# Side-chain swaps in an antibody Fv against a CoA-binding domain-containing protein

Target, a CoA-binding domain-containing protein from Bacteroidota: MTKRESINDFLNAKKFAMVGVSTNKNKFGYVIFKELREKGFEICPIHRTATEIDGVKCYKSVDEIPSDFEKLYLLTQKTQTNEILTQASRKGLKHIWVQQMSHTAETEKIAKENNVNLIHKSCIFMFANPVHIHKFHRNIMSFFGKLPK

Starting Fv, with each chain numbered sequentially: VH: EVQLQESGPSLVKPSQTLSLTCSVTGDSITDNQWSWIRKFPGNKLEYMGYINYEGSTYYHPSLKSRISITRDTSKNQYYLQLNSVTTEDTATYYCASGGSEVWGAGTTVTVSS VL: DIVLTQSPATLSVTPGDSVSLSCRASQSPFFFLHWYQQKSHESPRLLIKYMEERMSGIPSRFSGSGSGTDFTLSINSVETEDFGMYFCQQLWKLPPTFGGGTKLEIK

Here is the predicted structure of the unmutated complex.
């Protein structure tokens, strides 16, 4: 699959689990969670301590999420990304988006070794929900360069 | 490789309209977003606006009443029109690609009697 | 609007010195922050996009970092071709805004 095809496949599911969601409204992890849910995405938040965020039940780990969540989005510190990626791949999660800035040099190698369809070095917010904010989505994409081919 | 080149007058009188052209090579004008940015004396940069893939525009709020950005897809060019200029519009004007990854060489426009 | 404040306004150094240029935002642009270099009589050149992603062809002595509202462009072992103006830009909120610049000059 090309990078564009992988992005489209991920987003067309309209449904993903998320690590790195925040209860702090000033954090990017909260902004992503809130904005994408408002655009019609069903997001399963994974959070070590919170029991819910904006009324949505949190799960403590990738091991505990409902089985109908097959896409995983990681907004994690670089020091945590590869461990969580490995845990998720062992649970059978093979469609993983590692947020721009969460990636390390080892992340691609780990994904390849575990046969994970990896999206990386791209921001999910810039590609999500073209139906709701069609013009706004395109304008944001233009600020960050051309769409990947 | 994408290249951008500004063209237009270097001197415009107050109250007149400043018109600039950006000629784009190495990319189709419809495959990207295109911007105008200006640099004032004193090294202040101002993002003026853009025209996107679909031909829709965004303008800086302070310029919205007097700015127009348009394109001609057959010539692979896009344009800046700035009405009712004053000496405060004296600047170097740049065209730039989407995320400002590629800039034109710039053209200096002086507004003076 | 997000206001970007760059400091210092002028930084005088000897080739071989390592330097850090500061960009401080009035509200967080998260990682949507770019760095540009502009040498005399040239157009701006994008050095670093998205806080830390170095553009192709930019020497590894340039690096970007930051969090929250505080951002840094670091130049490890300044070379003579590095003297000029440096600007930060945020692209999180419209209008995109630039910092006032830092002039890097020879001591």
């Amino acid at each position: 699959m090309t990078k564009r095809e992988s992005i489209n496949d991920f987003l067309n599911a309209k449904k993903f689990a998320m690590v790195g969601v925040s209860t702090n409204k000033n954090k990017f992890g909260y902004v992503i969670f809130k904005e994408l849910r408002e655009k019609g995405f069903e997001i399963c938040p994974i959070h070590r301590t919170a029991t819910e965020i904006d009324g949505v039940k949190c799960y403590k780990s990738v091991d505990e999420i409902p089985s109908d969540f097959e896409k995983l989005y990681l907004l994690t510190q670089k020091t945590q990304t590869n461990e969580i990626l490995t845990q998720a791949s062992r649970k059978g999660l093979k469609h993983i988006w590692v947020q721009q800035m969460s990636h390390t040099a080892e992340t691609e190698k780990i994904a390849k070794e575990n046969n994970v369809n990896l999206i990386h070095k791209s921001c999910i917010f810039m590609f999500a929900n073209p139906v709701h904010i069609h013009k706004f989505h395109r304008n944001i994409m233009s600020f960050f360069g051309k769409l990947p081919k | 490789e994408v290249q951008l080149q500004e063209s237009g007058p270097s001197l415009v009188k107050p109250s007149q309209t400043l018109s600039l052209t950006c000629s784009v090579t190495g990319d189709s004008i419809t495959d990207n977003q295109w911007s105008w940015i200006r640099k004032f004396p004193g090294n202040k940069l101002e993002y003026m606006g853009y025209i996107n893939y679909e031909g829709s525009t965004y303008y800086h709020p302070s310029l919205k009443s007097r700015i127009s950005i348009t394109r001609d897809t057959s010539k692979n060019q896009y344009y800046l029109q700035l009405n009712s200029v004053t000496t405060e519009d004296t600047a170097t004007y740049y065209c730039a690609s989407g995320g400002s990854e590629v800039w034109g060489a710039g053209t200096t426009v002086t507004v003076s009697s | 609007d997000i206001v970007l404040t760059q400091s210092p306004a002028t930084l005088s150094v000897t080739p071989g010195d390592s330097v850090s240029l500061s960009c401080r935002a009035s509200q967080s642009p998260f990682f949507f922050l770019h760095w540009y270099q502009q040498k005399s009589h040239e157009s701006p050149r994008l050095l670093i996009k998205y806080m830390e992603e170095r553009m192709s062809g930019i020497p590894s002595r340039f690096s970007g970092s930051g969090s929250g509202t505080d951002f840094t462009l670091s130049i490890n072992s300044v070379e003579t071709e590095d003297f000029g103006m440096y600007f930060c830009q945020q692209l999180w909120k419209l209008p995109p805004t630039f910092g006032g610049g830092t002039k890097l000059e020879i001591k």

Every structure and outcome described here came from computation, and none was measured.

## Trial 1: heavy N32Y, heavy E101S, light P96M

Heavy Asn32 (CDR-H1) lay against target Lys146, heavy Glu101 (CDR-H3) grazed target Gly145, and light Pro96 (CDR-L3) rested on target Phe143. With these swaps the modelled interface improved, and all three were carried forward.

The pose shifted. Heavy Tyr32 met target Ser142 and Phe143, heavy Ser101 reached target Phe144, and light Met96 found target Ile133 and Phe136. Heavy Gln33 gained a hydrogen bond to target Asn139, while heavy Asp27 lost its salt bridge to target Lys146. Better coverage of the target's hydrophobic helical surface probably outweighed that loss, though no single swap could be credited.

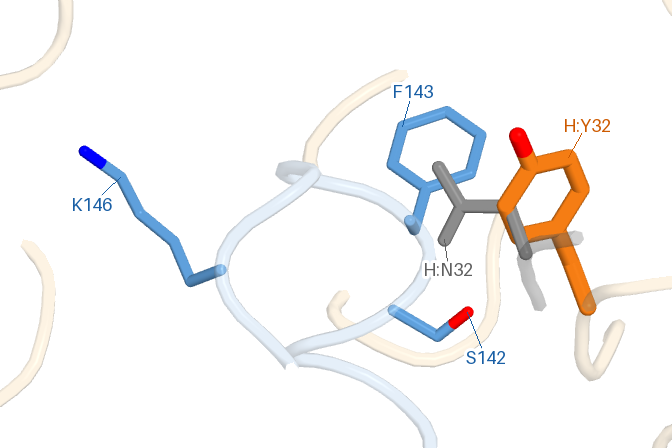
Heavy N32Y beside target Ser142, Phe143 and Lys146, with the old side chain gray, the new one orange and target residues blue. Only one of the repeated predictions is pictured each time, with dashes for its possible hydrogen bonds; the discussion ignores those that don't recur across predictions.

## Trial 2: heavy Y50F, light L94T

Heavy Tyr50 (CDR-H2) leaned on target Phe136, and light Leu94 (CDR-L3) on target Ile133. The variant scored below the best design so far and was set aside.

Heavy Phe50 kept its partner, but light Thr94 only brushed target Ile133. A shorter, more polar side chain probably covered that isoleucine less well, although removing the tyrosine hydroxyl may also have mattered.

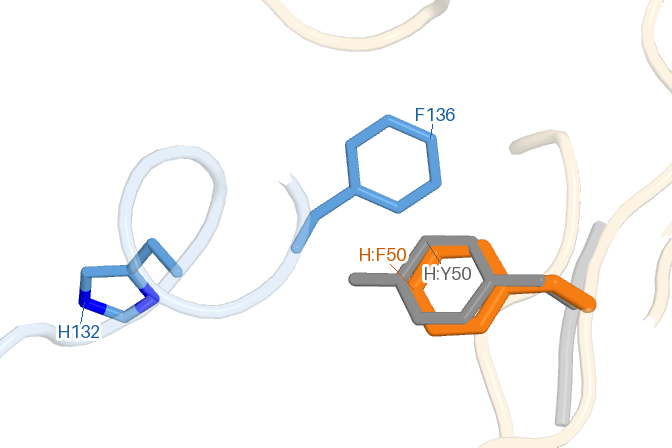
Heavy Y50F with target His132 and Phe136.

## Trial 3: heavy Y50N, heavy S97N, heavy G98A

Heavy Tyr50 contacted target Phe136. In CDR-H3, Ser97 adjoined target Phe143, and Gly98 skimmed target Phe136 and Ile140. These swaps were predicted to diminish binding and were dropped.

Heavy Asn97 still met target Phe143 and heavy Ala98 settled against target Phe136, but heavy Asn50 hardly reached that ring. Heavy Glu54 also lost a salt bridge to target Lys135. An added methyl group may have been poor compensation for a lost aromatic face.

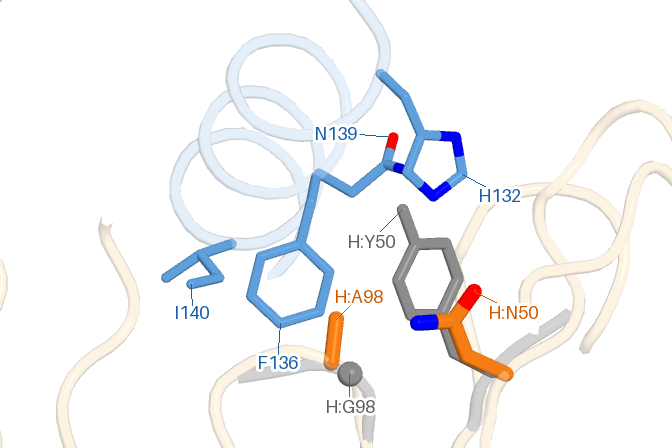
Heavy G98A and Y50N with target His132, Phe136, Asn139 and Ile140.

## Trial 4: heavy G99S, light F31W, light L91Q

Heavy Gly99 (CDR-H3) grazed target Ile140. Light Phe31 (CDR-L1) nestled among target Phe28, Gln100, Met101 and Cys123, while light Leu91 (CDR-L3) touched target Phe136 and made a backbone hydrogen bond to target His137. The modelled interface deteriorated sharply, and nothing was retained.

Heavy Ser99 pressed on target Ile140, and light Gln91 kept the leucine's contacts. Light Trp31 hydrogen-bonded to target Gln100 but left Cys123. Meanwhile, heavy Val2 and Tyr32 came off target Phe143, suggesting that added bulk had disturbed the fit elsewhere.

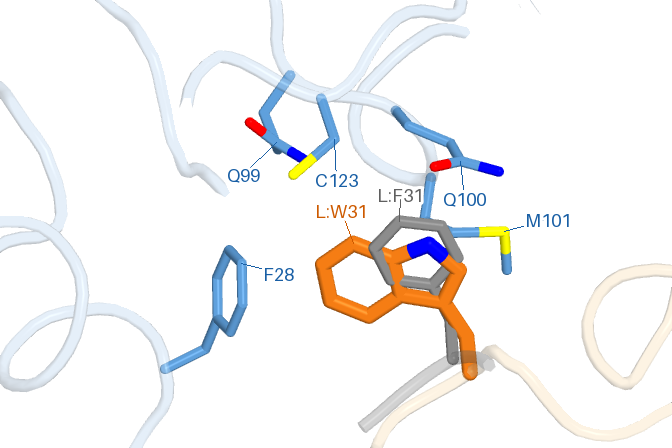
Light F31W among target Phe28, Gln99, Gln100, Met101 and Cys123.

## Trial 5: heavy N52H, light Y50M, light W92L

Heavy Asn52 (CDR-H2) sat at the edge of target Asn139. Light Tyr50 (CDR-L2) touched target Met126 and hydrogen-bonded to His137, and light Trp92 (CDR-L3) spanned target Phe28, Val31, Phe125 and His134. This combination scored far below the best design so far and was discarded.

The Fv could not be placed reliably, so new contacts were unknown. Losing two broad rings and the tyrosine's hydrogen bond was a plausible cause.

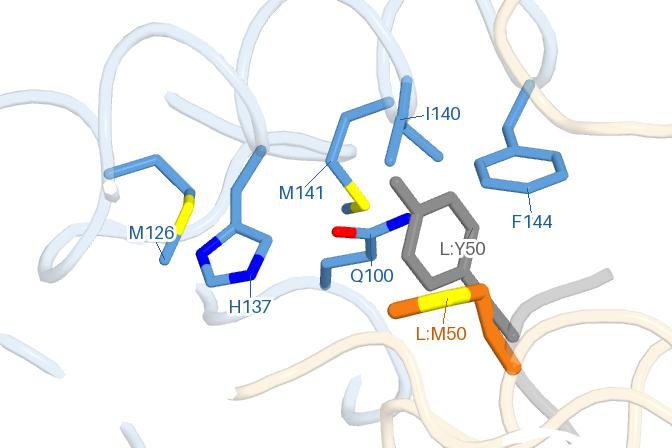
Light Y50M near target Met126, His137, Ile140 and Met141.

## Trial 6: heavy Y50F, light F31E, light L91E

Heavy Tyr50 and light Leu91 both bordered target Phe136, and light Phe31 occupied the patch around target Phe28 and Met101. Predicted binding diminished greatly, so the swaps were abandoned.

No dependable pose emerged. Carboxylates are costly to strip of water, and both glutamates replaced residues with hydrophobic neighbours, which may explain the decline.

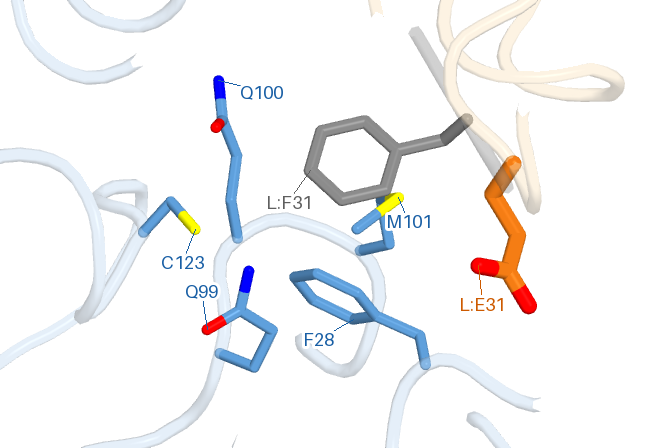
Light F31E with target Phe28, Gln100, Met101 and Cys123.

## Trial 7: light F32D, light K49Y

Light Phe32 (CDR-L1) lay against target Phe28 and His137, and the framework residue light Lys49 against target Phe144. The modelled interface deteriorated, and neither swap was kept.

Light Asp32 hydrogen-bonded to target His137 but gave up Phe28, while light Tyr49 stayed on target Phe144. Several heavy-chain contacts also disappeared. The new bond may not have repaid the lost aromatic contact, or the tyrosine may have been too bulky.

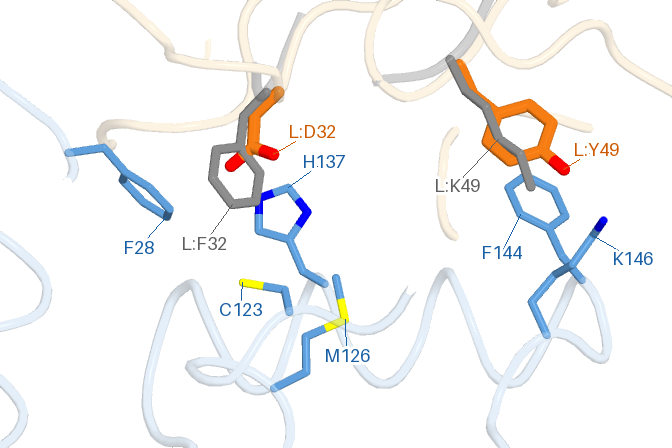
Light F32D and K49Y with target Phe28, His137 and Phe144.

## Trial 8: heavy D31H, heavy N52R, light W92I

Heavy Asp31 (CDR-H1) and Asn52 made glancing contact with target Ser142 and Asn139, respectively. Light Trp92 covered the cluster around target Phe28 and Phe125. The result fell far below the best design so far and was dropped.

Heavy His31 found no stable partner, and heavy Arg52 lay beside target Lys135, pairing like charges. Light Ile92 merely brushed target Ile133, apparently too small to replace the indole.

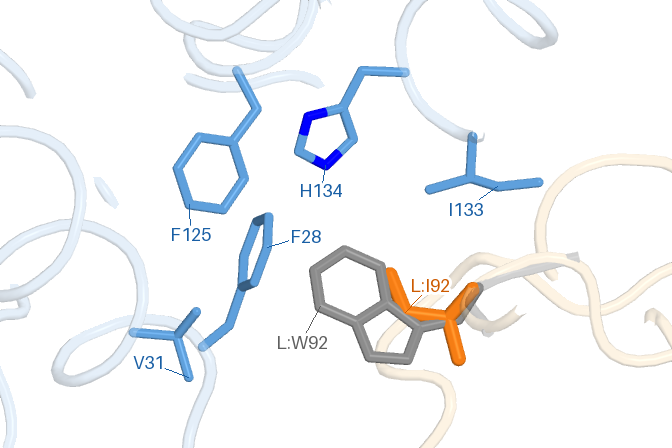
Light W92I with target Phe28, Val31, Phe125, Ile133 and His134.

## Trial 9: light E52N, light W92F

Light Glu52 (CDR-L2) formed a salt bridge with target Lys78 and touched Met101. Light Trp92 lay across target Phe28, Val31, Phe125 and His134. The pair was predicted to diminish binding and went no further.

Neutral light Asn52 lost the salt bridge. Light Phe92 made only faint contacts and no longer reached target Phe125. Either loss could have accounted for the outcome.

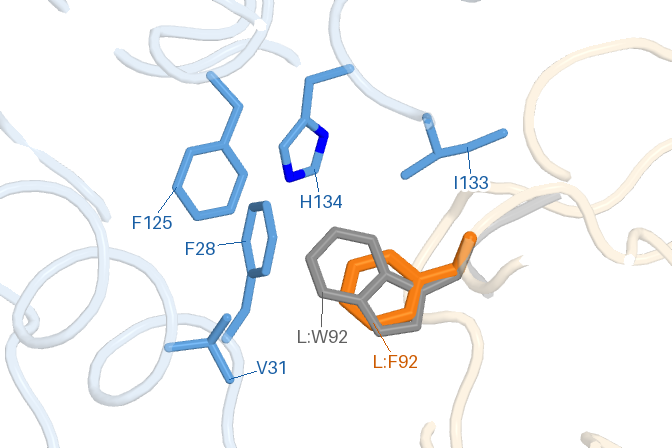
Light W92F beside target Phe28, Val31, Phe125, Ile133 and His134.

## Trial 10: heavy V102F, light W92Y

Heavy Val102 (CDR-H3) abutted target Phe143, and light Trp92 sat on the target's Phe28 cluster. This variant scored below the best design so far, which stood.

Heavy Phe102 held no consistent contact, and light Tyr92 only skimmed target Val31 and Ile133. Aromatic character alone seemed insufficient at light position 92, where the span of tryptophan's fused rings probably mattered.

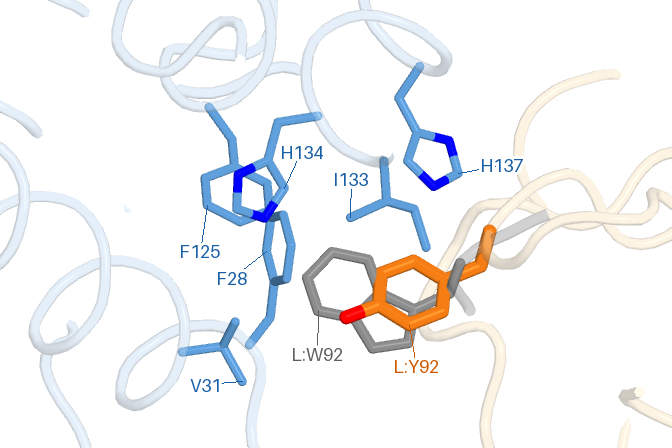
Light W92Y near target Phe28, Val31, Phe125 and Ile133.

## Trial 11: heavy G98L, heavy G99D, light F32Y

Heavy Gly98 and Gly99 lightly touched target Ile140, with Gly98 also near Phe136. Light Phe32 contacted target Phe28 and His137. The modelled interface deteriorated markedly, and the swaps were rejected.

Light Tyr32 kept both partners. Heavy Leu98 met target Phe136, Asn139 and Ile140, and heavy Asp99 put a charge against target Ile140, Phe143 and Phe144. Heavy Val2 and Gln33 lost contacts nearby. The glycines may have been valuable because they left room for the target helix.

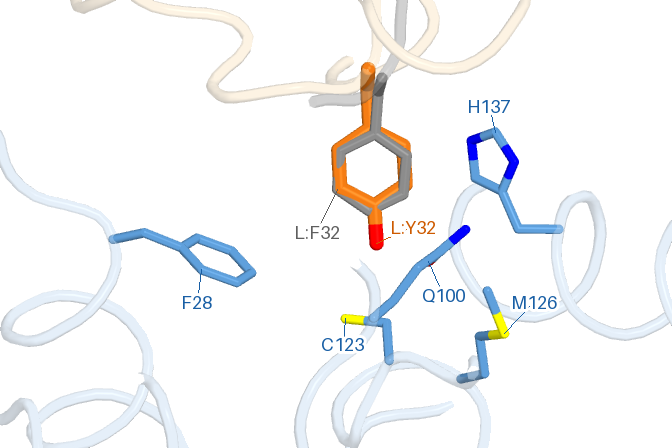
Light F32Y with target Phe28, Cys123, Met126 and His137.

## Trial 12: heavy G99S, light F30P, light L94R

Heavy Gly99 grazed target Ile140, light Phe30 (CDR-L1) rested on target Lys27, Phe28 and Val31, and light Leu94 met target Ile133. A steep drop in predicted binding ruled this set out.

The pose was too uncertain to read. Proline removed an aromatic face and may have distorted the loop, while arginine brought charge to a hydrophobic contact.

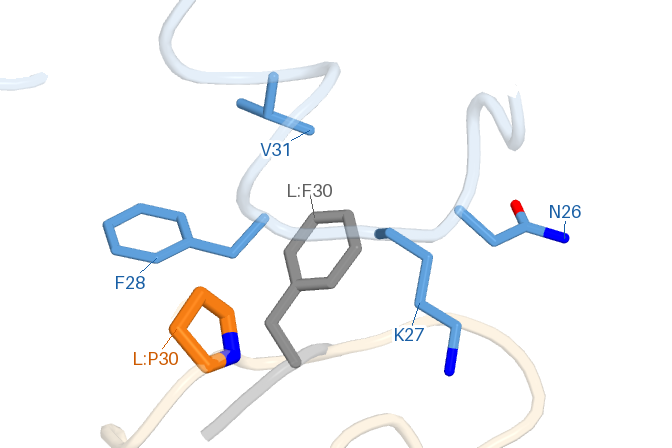
Light F30P with target Asn26, Lys27, Phe28 and Val31.

## Trial 13: heavy S97M, light F30I, light F31N

Heavy Ser97 sat against target Phe143. Light Phe30 and Phe31 shared target Phe28 and extended toward target Val31 and Met101, respectively. The design scored far below the best design so far and was not pursued.

Its placement on the target was unreliable. Removing both rings probably uncovered target Phe28, though crowding by heavy Met97 could not be excluded.

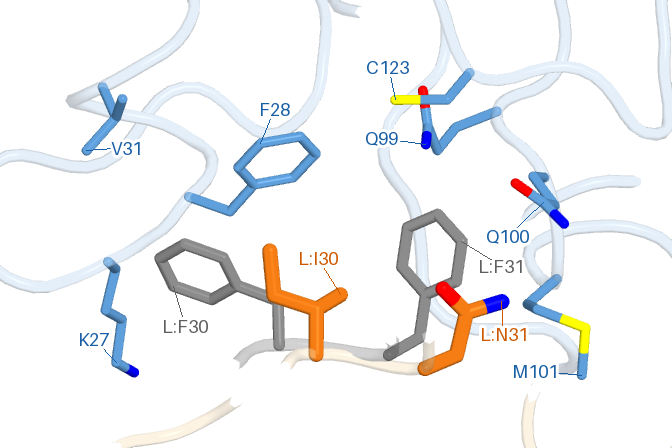
Light F30I and F31N with target Lys27, Phe28, Val31 and Met101.

## Trial 14: light K49A, light M55F

Light Lys49 and light Met55 (CDR-L2) both touched target Phe144. Together the swaps were predicted to boost binding greatly, and both were kept.

Light Ala49 and Phe55 remained against target Phe144. Light Tyr50 gained target Ile140, and heavy Asp31 and Gln33 formed backbone hydrogen bonds to target Asn139, although Gln33 lost its earlier bond to that residue. Trimming the lysine plausibly removed a charge and made room for two phenyl rings to meet. This would fit the poorer showing with bulky light Tyr49, but neither swap was tested alone.

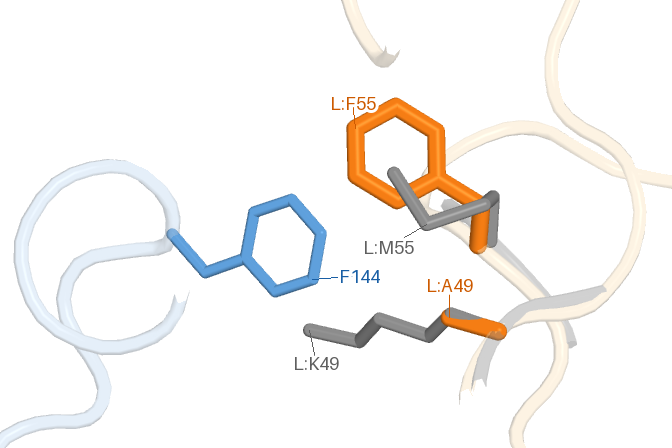
Light K49A and M55F with target Phe144.

## What the target wants from a binder

The best design overall came from trial 14 and scored far above the start, with a confidently modelled interface. It carried heavy N32Y and E101S, and light K49A, M55F and P96M.

Its sequence: VH: EVQLQESGPSLVKPSQTLSLTCSVTGDSITDYQWSWIRKFPGNKLEYMGYINYEGSTYYHPSLKSRISITRDTSKNQYYLQLNSVTTEDTATYYCASGGSSVWGAGTTVTVSS VL: DIVLTQSPATLSVTPGDSVSLSCRASQSPFFFLHWYQQKSHESPRLLIAYMEERFSGIPSRFSGSGSGTDFTLSINSVETEDFGMYFCQQLWKLPMTFGGGTKLEIK

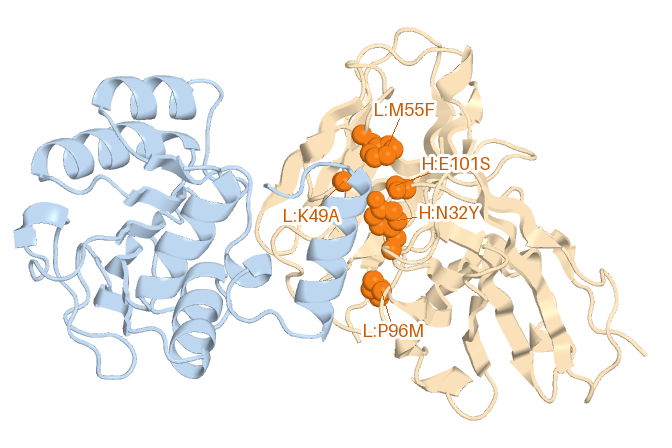
The whole final complex, with the target pale blue, the binder pale orange and side chains that differ from the start as orange spheres.

The predictions favored hydrophobic coverage of two target regions. Around target Phe28, they preferred phenylalanines at light 30, 31 and 32 and tryptophan at light 92. Along the helical stretch from target Ile133 to Phe144, they favored light Leu94 on Ile133, heavy Tyr50 and light Met96 on Phe136, heavy Tyr32 and Val102 on Phe143, and small light Ala49 with aromatic light Phe55 on Phe144.

The favored polar contacts had specific partners: light Glu52 with target Lys78, light Tyr50 and the light Leu91 backbone with target His137, and the heavy Asp31 and Gln33 backbones with target Asn139.

The predictions argued against shrinking light Trp92, replacing the CDR-L1 phenylalanines, enlarging heavy Gly98 or Gly99, and placing charges against hydrophobic patches. Because swaps were always tested in groups, these preferences remained inferences, best supported where several different replacements pointed the same way.